# Designing a minibinder for a spore coat protein U/FanG domain

The target is a spore coat protein U/FanG domain-containing protein from Sphingomonadaceae, possibly a single domain of it.

Target sequence: MRMLAAALIAATVIATPAYAGTATSTFKVQTNVVASCKLTPQDINLGSYDPTSEEALSGSGVVSVTCTKGTTPILSYNGANAEGQTQYMVGAATSSKLSYNLYSDSNYSTNLVGQNTTLQTSDGSTAQTMAVYAKVAGGQNVPADSYVDTVTVTATF

The starting minibinder, 66 residues long: QNLNVLAEVPEEDGALFLVLNADTDEYEYYYAPNGGIMNQVELPRRKRRKLMRIARREARRRQRQQ

Backbone model:
């Protein structure tokens, strides 16, 4: 009972927790997002028109619109050669005028030009697509030519 | 999206469309309510074949007249 000792005095080191200091600061990253719409109209190619026929010539196309989320676009249409609700294609060689109309419906009854078309509020990613219906009345005896009109579609938002 | 109309057929209160999506090179079918926004639709095979027939006829007609 005598192994105790050659008294080693063990000094107990009590380690207190040490916290490293930190310093923080902030900076802002800022931008503005503006409302925007992208329009993708399709050309309407009616093919050949027989000026001696009483048969109307009709065809259709589409306009696709994608706007920023929360934007409600209103579409309007303007033909370069319009006279009221009547549109004109112009012959490239003759400058002759071939009248036609644009409609919003498959029955060719509701004029499109001069009317506002309100779309749905955009979800930001889904295109909204509208049909455009064109009709050339039969019996227009115009010279043989290549007839073209340019229609501007405008989105107001 | 960039859609090219290939055929149209009158339907009750609107029209059915066959389009070529120029971004994907795929055929797509739409219903267009009169004055309304078009919706992509699934059509029975009979209606799909009808629209394709009209589109081919129309393409041939345009080629003959060039």
């Amino acid at each position: 009972m005598r192994m105790l000792a050659a008294a080693l005095i063990a000094a107990t080191v009590i380690a207190t927790p040490a916290y490293a200091g930190t310093a923080t600061s902030t900076f802002k990253v800022q931008t503005n997002v503006v409302a925007s719409c992208k329009l993708t109209p399709q050309d309407i190619n009616l093919g050949s028109y027989d000026p001696t026929s009483e048969e109307a010539l009709s065809g259709s196309g589409v306009v696709s619109v994608t706007c920023t989320k929360g934007t409600t676009p209103i579409l309007s249409y303007n033909g370069a050669n319009a006279e009221g609700q009547t549109q004109y294609m112009v012959g490239a060689a003759t400058s002759s005028k071939l009248s036609y109309n644009l409609y919003s419906d498959s029955n060719y009854s509701t004029n499109l030009v001069g009317q506002n078309t309100t779309l749905q509020t955009s979800d930001g990613s889904t295109a909204q697509t509208m049909a455009v219906y064109a009709k050339v009345a039969g019996g227009q005896n115009v010279p043989a030519d290549s007839y073209v009109d340019t229609v501007t579609v405008t989105a107001t938002f | 999206q960039n859609l090219n109309v290939l055929a149209e057929v009158p339907e009750e209160d609107g029209a059915l469309f066959l389009v070529l999506n120029a971004d994907t090179d795929e055929y797509e079918y739409y219903y267009a309510p009169n004055g309304g926004i078009m919706n992509q639709v699934e059509l029975p095979r009979r209606k799909r074949r009808k629209l394709m027939r009209i589109a081919r006829r129309e393409a041939r007609r345009r080629q003959r007249q060039q």

The target's site combines strand residues, including G59 to V62, Q128 to A131 and Y133, with loop residues, including Q42, N45 to S48, S104 to Y108 and Q120. The binder meets it with strands, loops and the end of a helix.

All structures and binding outcomes here are computed predictions, not measurements. Each step makes substitutions in the parent, the best binder so far.

## Step 1: N34G and I37Q

Binder loop residue N34 rests on target D105 and hydrogen-bonds to S106, while binder I37 packs against target Q120, Q128 and M130. Relative to the parent, N34G with I37Q makes the predicted interaction far weaker.

The variant has no reliable pose. Glycine removes a hydrogen-bonding side chain and glutamine makes a hydrophobic contact polar, so either could be responsible.

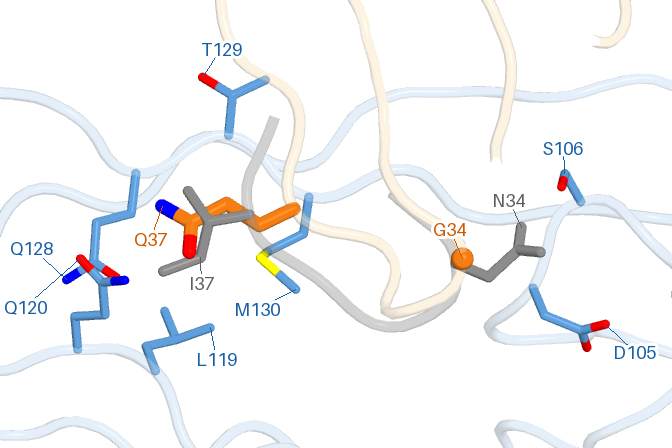
N34G and I37Q near target D105, S106, Q120 and M130, with old side chains gray, new ones orange and target residues blue. Only one of the repeated predictions is pictured each time, with dashes for its possible hydrogen bonds; the text follows the consensus of the predictions, so the two can differ.

## Step 2: N34L

Here only N34, the partner of target D105 and S106, changes. N34L yields a much looser predicted binder.

No dependable complex emerges. Leucine is about the size of asparagine but has no polar tip, which suggests that the hydrogen bonds to target S106 matter.

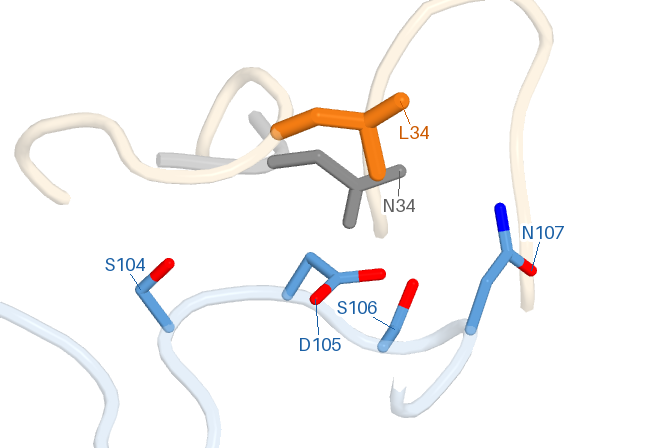
N34L beside target S104 to N107.

## Step 3: V5L and R61Q

V5, in the binder's first strand, packs against target Q42, G61 and V62 and makes a backbone hydrogen bond to Q42. Binder helix residue R61 only grazes target L46 and S48. The V5L/R61Q variant is predicted to bind far less tightly than the parent.

Its placement is uncertain. Leucine may fit the flat surface at target G61 less well than compact valine, although R61Q could also contribute.

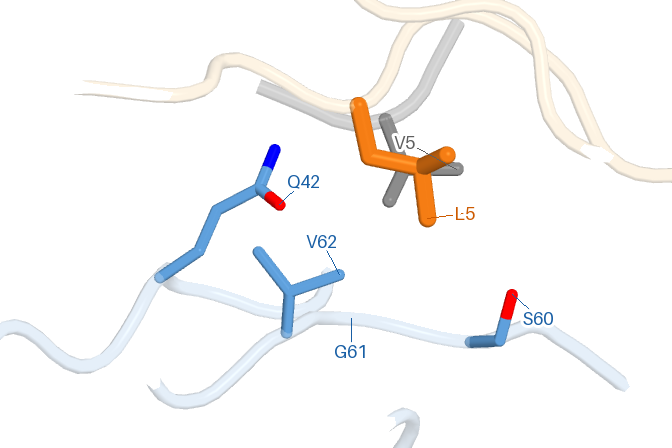
V5L with target Q42, S60, G61 and V62.

## Step 4: M38Y and R61H

Binder loop residue M38 lies against target V62, T129, M130 and A131, and its backbone hydrogen-bonds to that of T129. R61 sits at the fringe. M38Y with R61H greatly weakens the modelled interaction.

No credible pose remains. A rigid ring may not fit where flexible methionine does, but its effect cannot be separated from that of R61H.

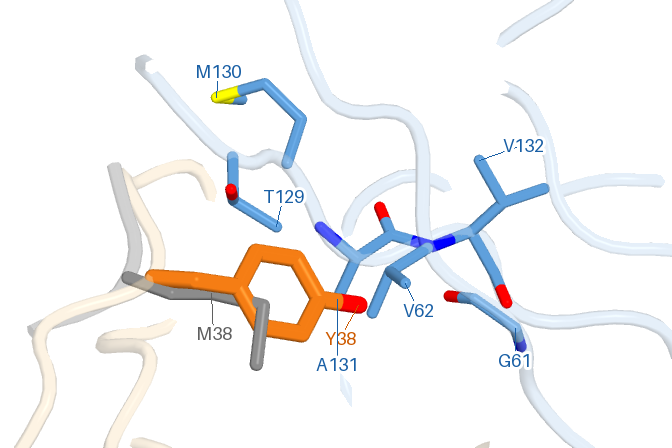
M38Y, overlaid on the parent's pose, with target V62 and T129 to V132.

## Step 5: E8D and A15I

E8, in the binder's first strand, hydrogen-bonds to target S60 and leans on Y133. A15, in its second strand, brushes target S106 and Y133. Together, E8D and A15I give a binder expected to be far looser.

The pose is unresolved. Aspartate has less reach than glutamate, and isoleucine may crowd the space beside target Y133; neither explanation is tested alone.

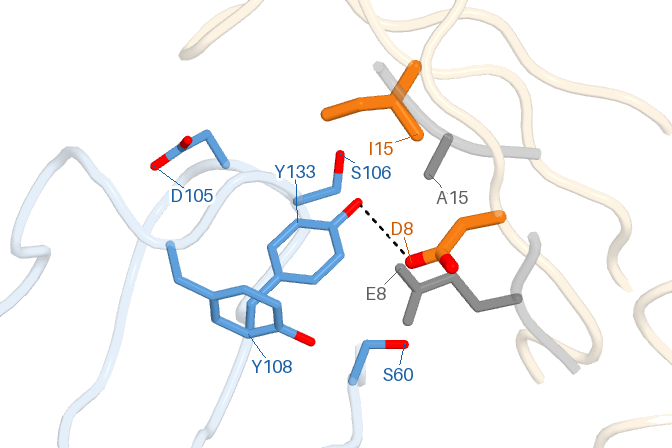
E8D and A15I near target S60, S106, Y108 and Y133.

## Step 6: A32I and I37V

A32, in the binder's third strand, lightly contacts target A131 and Y133, while I37 lies on target Q120, Q128 and M130. The A32I/I37V variant is predicted to bind less tightly.

I32 now packs on target M130 and A131, and V37 trades M130 for L119. Binder M38 loses target V62 and A131, and binder Q65 stops packing on target S48. The new contacts may come at the expense of M38's fit.

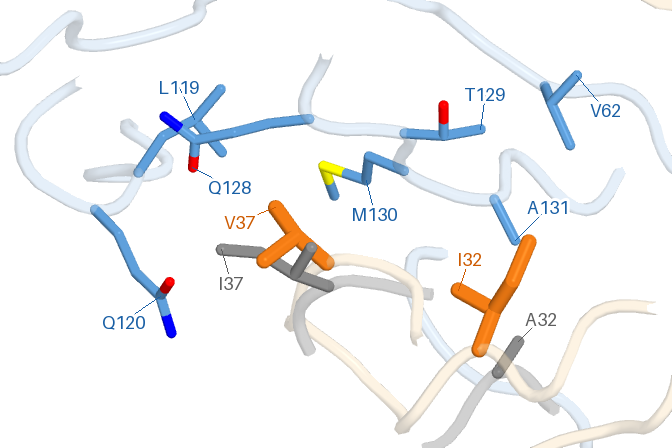
A32I and I37V with target L119, Q120, M130 and A131.

## Step 7: N4M and M38L

Binder strand residue N4 hardly reaches target Q42, whereas M38 covers target V62 and T129 to A131. N4M with M38L leaves the predicted interaction about as strong as before, and the parent stays.

M4 remains peripheral, and L38 keeps methionine's contacts, including the backbone hydrogen bond. Elsewhere, binder E8 gains a hydrogen bond to target Y108 and binder F17 loses target S60. Another aliphatic side chain appears to serve at position 38.

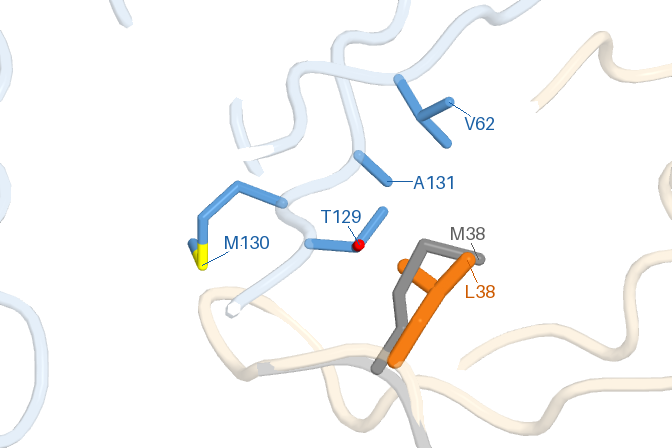
M38L against target V62, T129, M130 and A131.

## Step 8: Q1S and F17Y

The binder's terminal Q1 touches target A127, and F17, in its second strand, packs on target S60, A131 and Y133. Q1S with F17Y yields a far looser binder in the prediction.

The variant finds no convincing pose. Tyrosine's hydroxyl may lack room or a partner, though shortening residue 1 could also play a part.

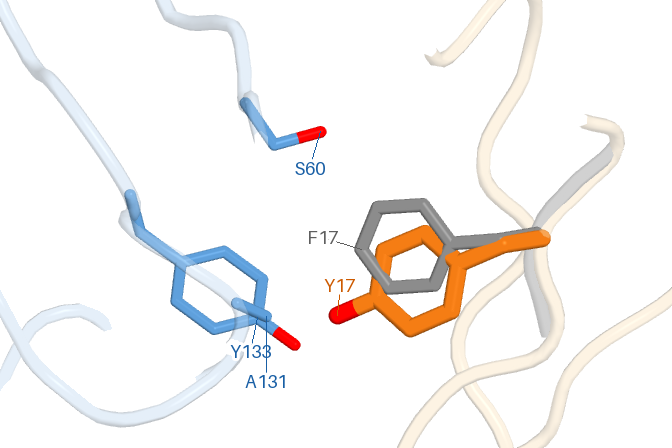
F17Y, overlaid on the parent's pose, with target S60, A131 and Y133.

## Step 9: L3M

L3, in the binder's first strand, skims target Q42, V62, S64 and T129. The L3M variant is expected to bind less tightly than the parent.

M3 packs on target T129 and makes a backbone hydrogen bond to Q42. These added contacts do not explain the loss.

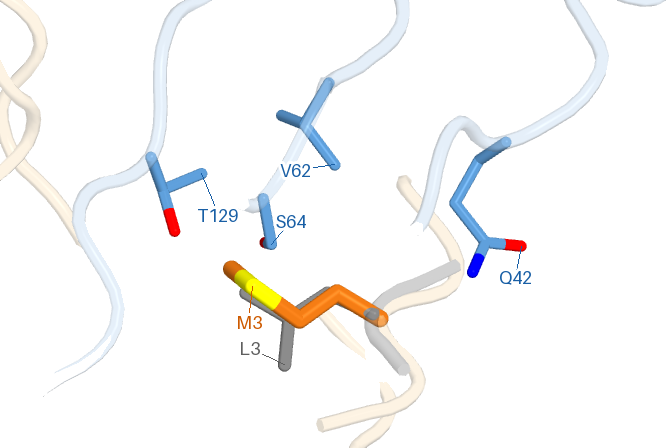
L3M among target Q42, V62, S64 and T129.

## Step 10: A15Y and I37M

Binder A15 sits just within reach of target S106 and Y133, and I37 rests on target Q120, Q128 and M130. A15Y with I37M makes the computed interaction much weaker.

No trustworthy pose is found. As in step 5, a larger residue at position 15 may cause crowding, but the loss of isoleucine's branched shape is another candidate.

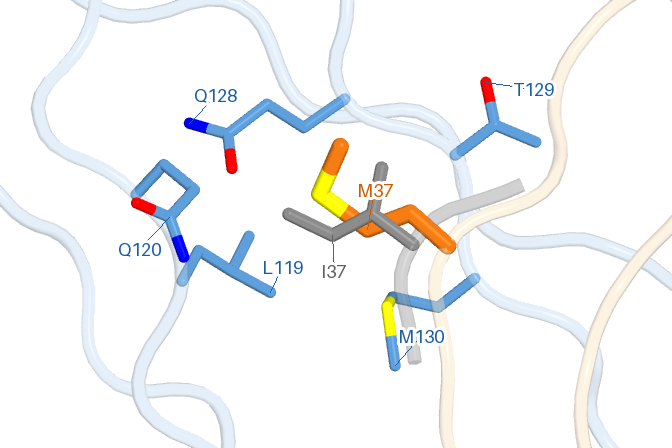
I37M with target L119, Q120 and Q128 to M130.

## Step 11: E8A and F17M

Binder E8 hydrogen-bonds to target S60, and both E8 and F17 lie against target Y133, with F17 also touching S60 and A131. E8A with F17M yields a tighter predicted binder, which becomes the parent.

A8 only grazes target S60, and M17 keeps A131 and Y133. Thinner contacts do not account for the gain. Removing a partly buried charge might help, but the pair does not isolate that effect.

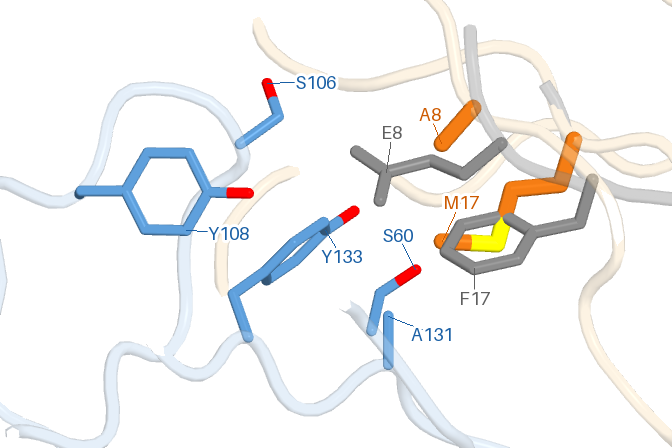
E8A and F17M near target S60, Y108, A131 and Y133.

## Step 12: M17F and N34D

Binder M17 packs on target A131 and Y133, while N34 touches target D105 and hydrogen-bonds to the S106 backbone. The M17F/N34D variant is predicted to bind more tightly and is carried forward.

F17 regains target S60. D34 keeps the backbone bond and adds one to the S106 side chain, despite the nearby like charge of target D105. Binder Q1 also gains a backbone hydrogen bond to target S64, and binder A15 packs on target Y133. Restored ring packing, a good hydrogen-bond acceptor at position 34, or both may be responsible.

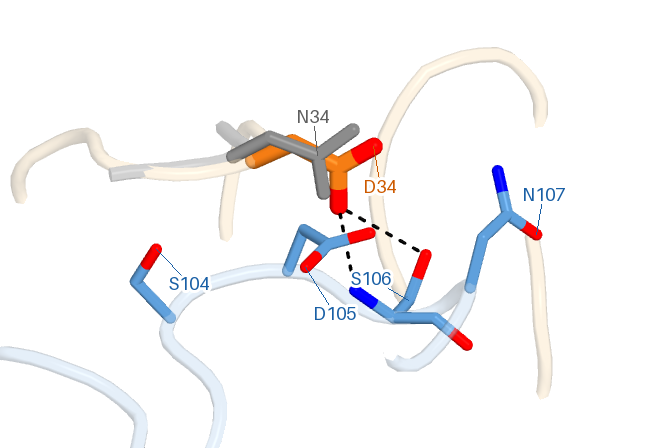
N34D beside target S104 to N107.

## Step 13: N4Y and V5N

Binder N4 is marginal to target Q42, and V5 packs on target G61 and V62. Relative to the parent, N4Y with V5N weakens the predicted interaction.

Y4 packs on target Q42, and N5 exchanges valine's packing for hydrogen bonds to target S60. Some packing appears elsewhere, but binder Q1 and R61 lose their hydrogen bonds to target S64 and L46. The new polar contacts may not repay these losses.

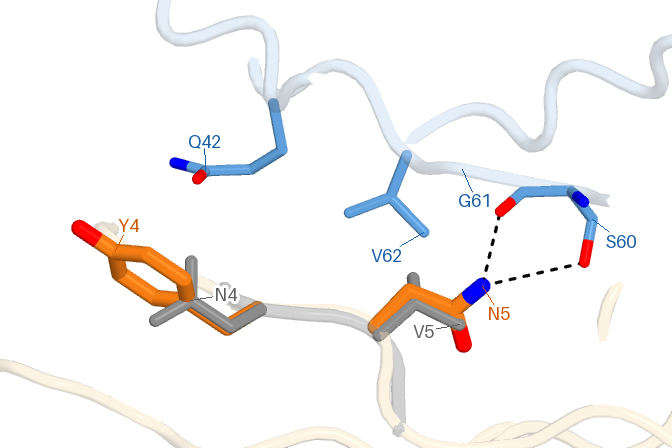
N4Y and V5N with target Q42, S60, G61 and V62.

## Step 14: N2G and R62H

Binder loop residue N2 packs on target T40 and hydrogen-bonds to Q42. In this parent, helix residue R62 only brushes target N45. N2G with R62H produces a looser modelled binder.

H62 packs on target N45 and L46, but G2 has no lasting contact, and binder Q1 loses target S64 and A127. A more flexible, poorly anchored N-terminus is a plausible cause.

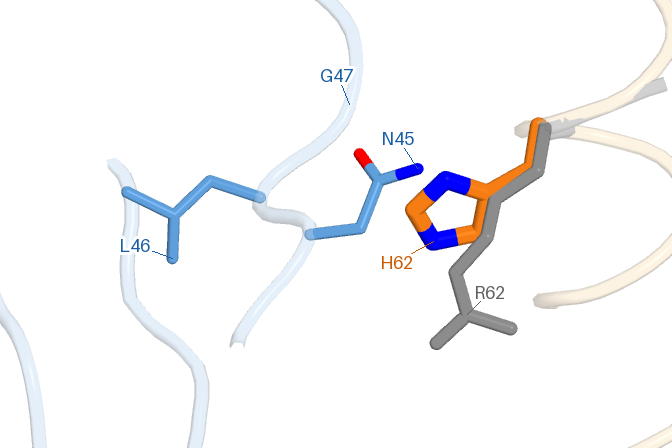
R62H beside target N45, L46 and G47.

## Step 15: Q1L

Binder Q1 touches target A127 and hydrogen-bonds through its backbone to target S64. The Q1L variant is predicted to bind about as tightly as the parent, which is kept.

L1 preserves both contacts, and binder M38 picks up target M130. The glutamine amide seems dispensable, as suits a hydrogen bond made by the backbone.

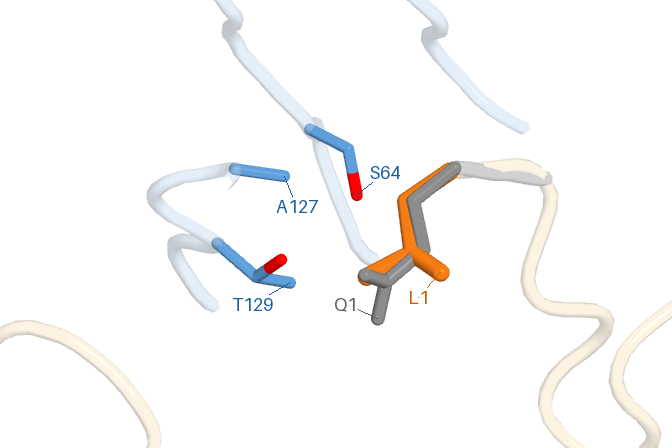
Q1L with target S64, A127 and T129.

## Step 16: D34M and R61F

Binder D34 rests on target D105 and hydrogen-bonds to S106, while R61 now hydrogen-bonds to the backbone of target L46. D34M with R61F makes the expected interaction far weaker.

The complex has no well-defined pose. Both substitutions remove hydrogen-bonding side chains. Step 2 suggests that a nonpolar residue 34 could be enough, without clearing R61F.

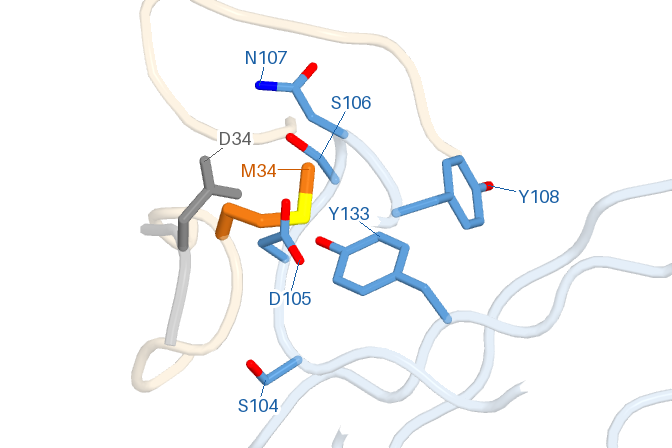
D34M, overlaid on the parent's pose, with target S104 to Y108 and Y133.

## Step 17: D34Q

This time only D34, with its hydrogen bonds to target S106, is replaced. D34Q yields a much looser predicted binder.

No reliable pose is obtained. Glutamine carries the same amide as asparagine, one carbon farther out, so this position probably needs short reach as well as polarity.

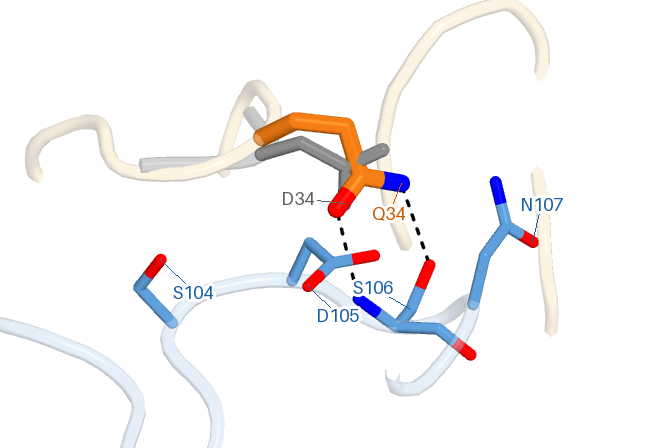
D34Q beside target S104 to N107.

## Step 18: G36K

Binder loop residue G36 makes only glancing contact with target T129 and M130. The G36K variant is computed to bind about as tightly as the parent and is not adopted.

K36 is just as peripheral. Its side chain probably points into solvent.

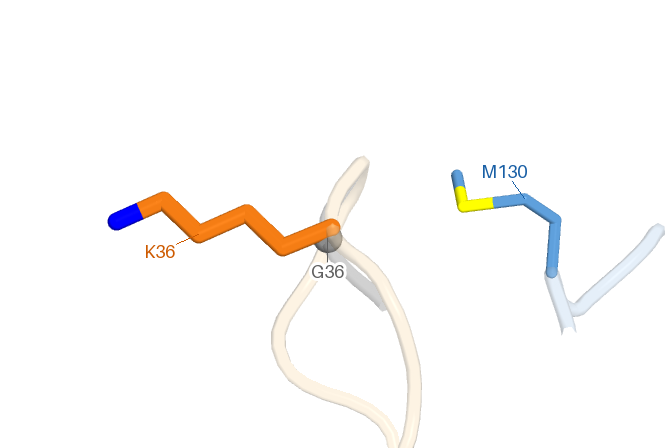
G36K near target M130.

## Step 19: A8H

Binder A8 scarcely reaches target S60. Relative to the parent, A8H strengthens the predicted interaction, and it is kept.

H8 packs against target G59, S60 and Y133 and hydrogen-bonds to S60 and Y108. Its ring appears to fill the space alanine leaves and satisfy nearby hydroxyl groups, without glutamate's negative charge.

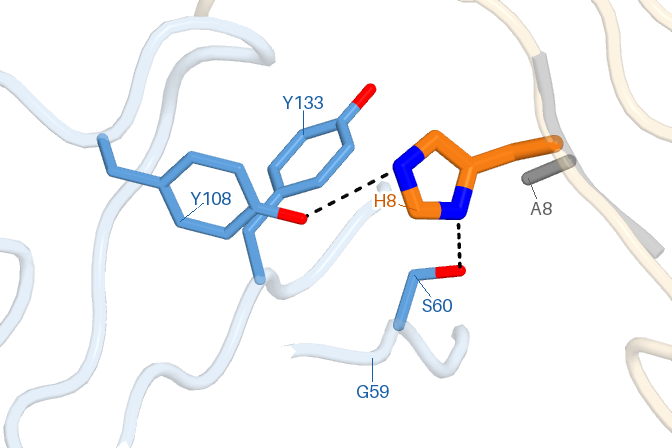
A8H with target G59, S60, Y108 and Y133.

## The resulting design

The best design comes from step 19 and differs from the start by E8H and N34D. It has a confidently modelled interface and is predicted to bind far more tightly than the starting binder.

Final sequence: QNLNVLAHVPEEDGALFLVLNADTDEYEYYYAPDGGIMNQVELPRRKRRKLMRIARREARRRQRQQ

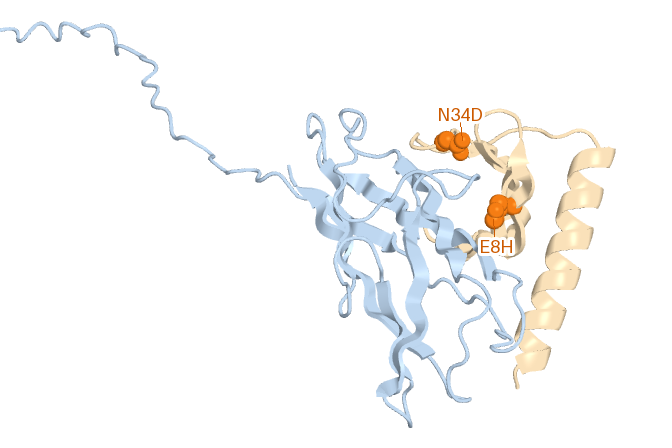
The whole final complex, with the target pale blue, the binder pale orange and side chains that differ from the start as orange spheres.

## What the target wants from a binder

The clearest predicted preferences are at binder positions 34 and 8. Position 34 favors a short polar side chain, aspartate or asparagine, to hydrogen-bond with target S106; leucine and glutamine are each strongly disfavored. Position 8 favors histidine, which packs on target Y133 and hydrogen-bonds to S60 and Y108.

Around these, the predictions favor hydrophobic packing: binder V5 on target G61 and V62, F17 on A131 and Y133, I37 on Q120, Q128 and M130, and methionine or leucine at 38 on V62 and T129. Binder G14, G35 and M38 add backbone hydrogen bonds, and R61 and R62 bond to the backbone of target L46 and N45. Leucine at binder position 1 and lysine at 36 are tolerated.

The predictions argue against methionine at position 3. Less certainly, because these substitutions come in pairs, they discourage glycine at 2, bulk at 15, tyrosine at 17 or 38, and replacing V5, I37 or R61.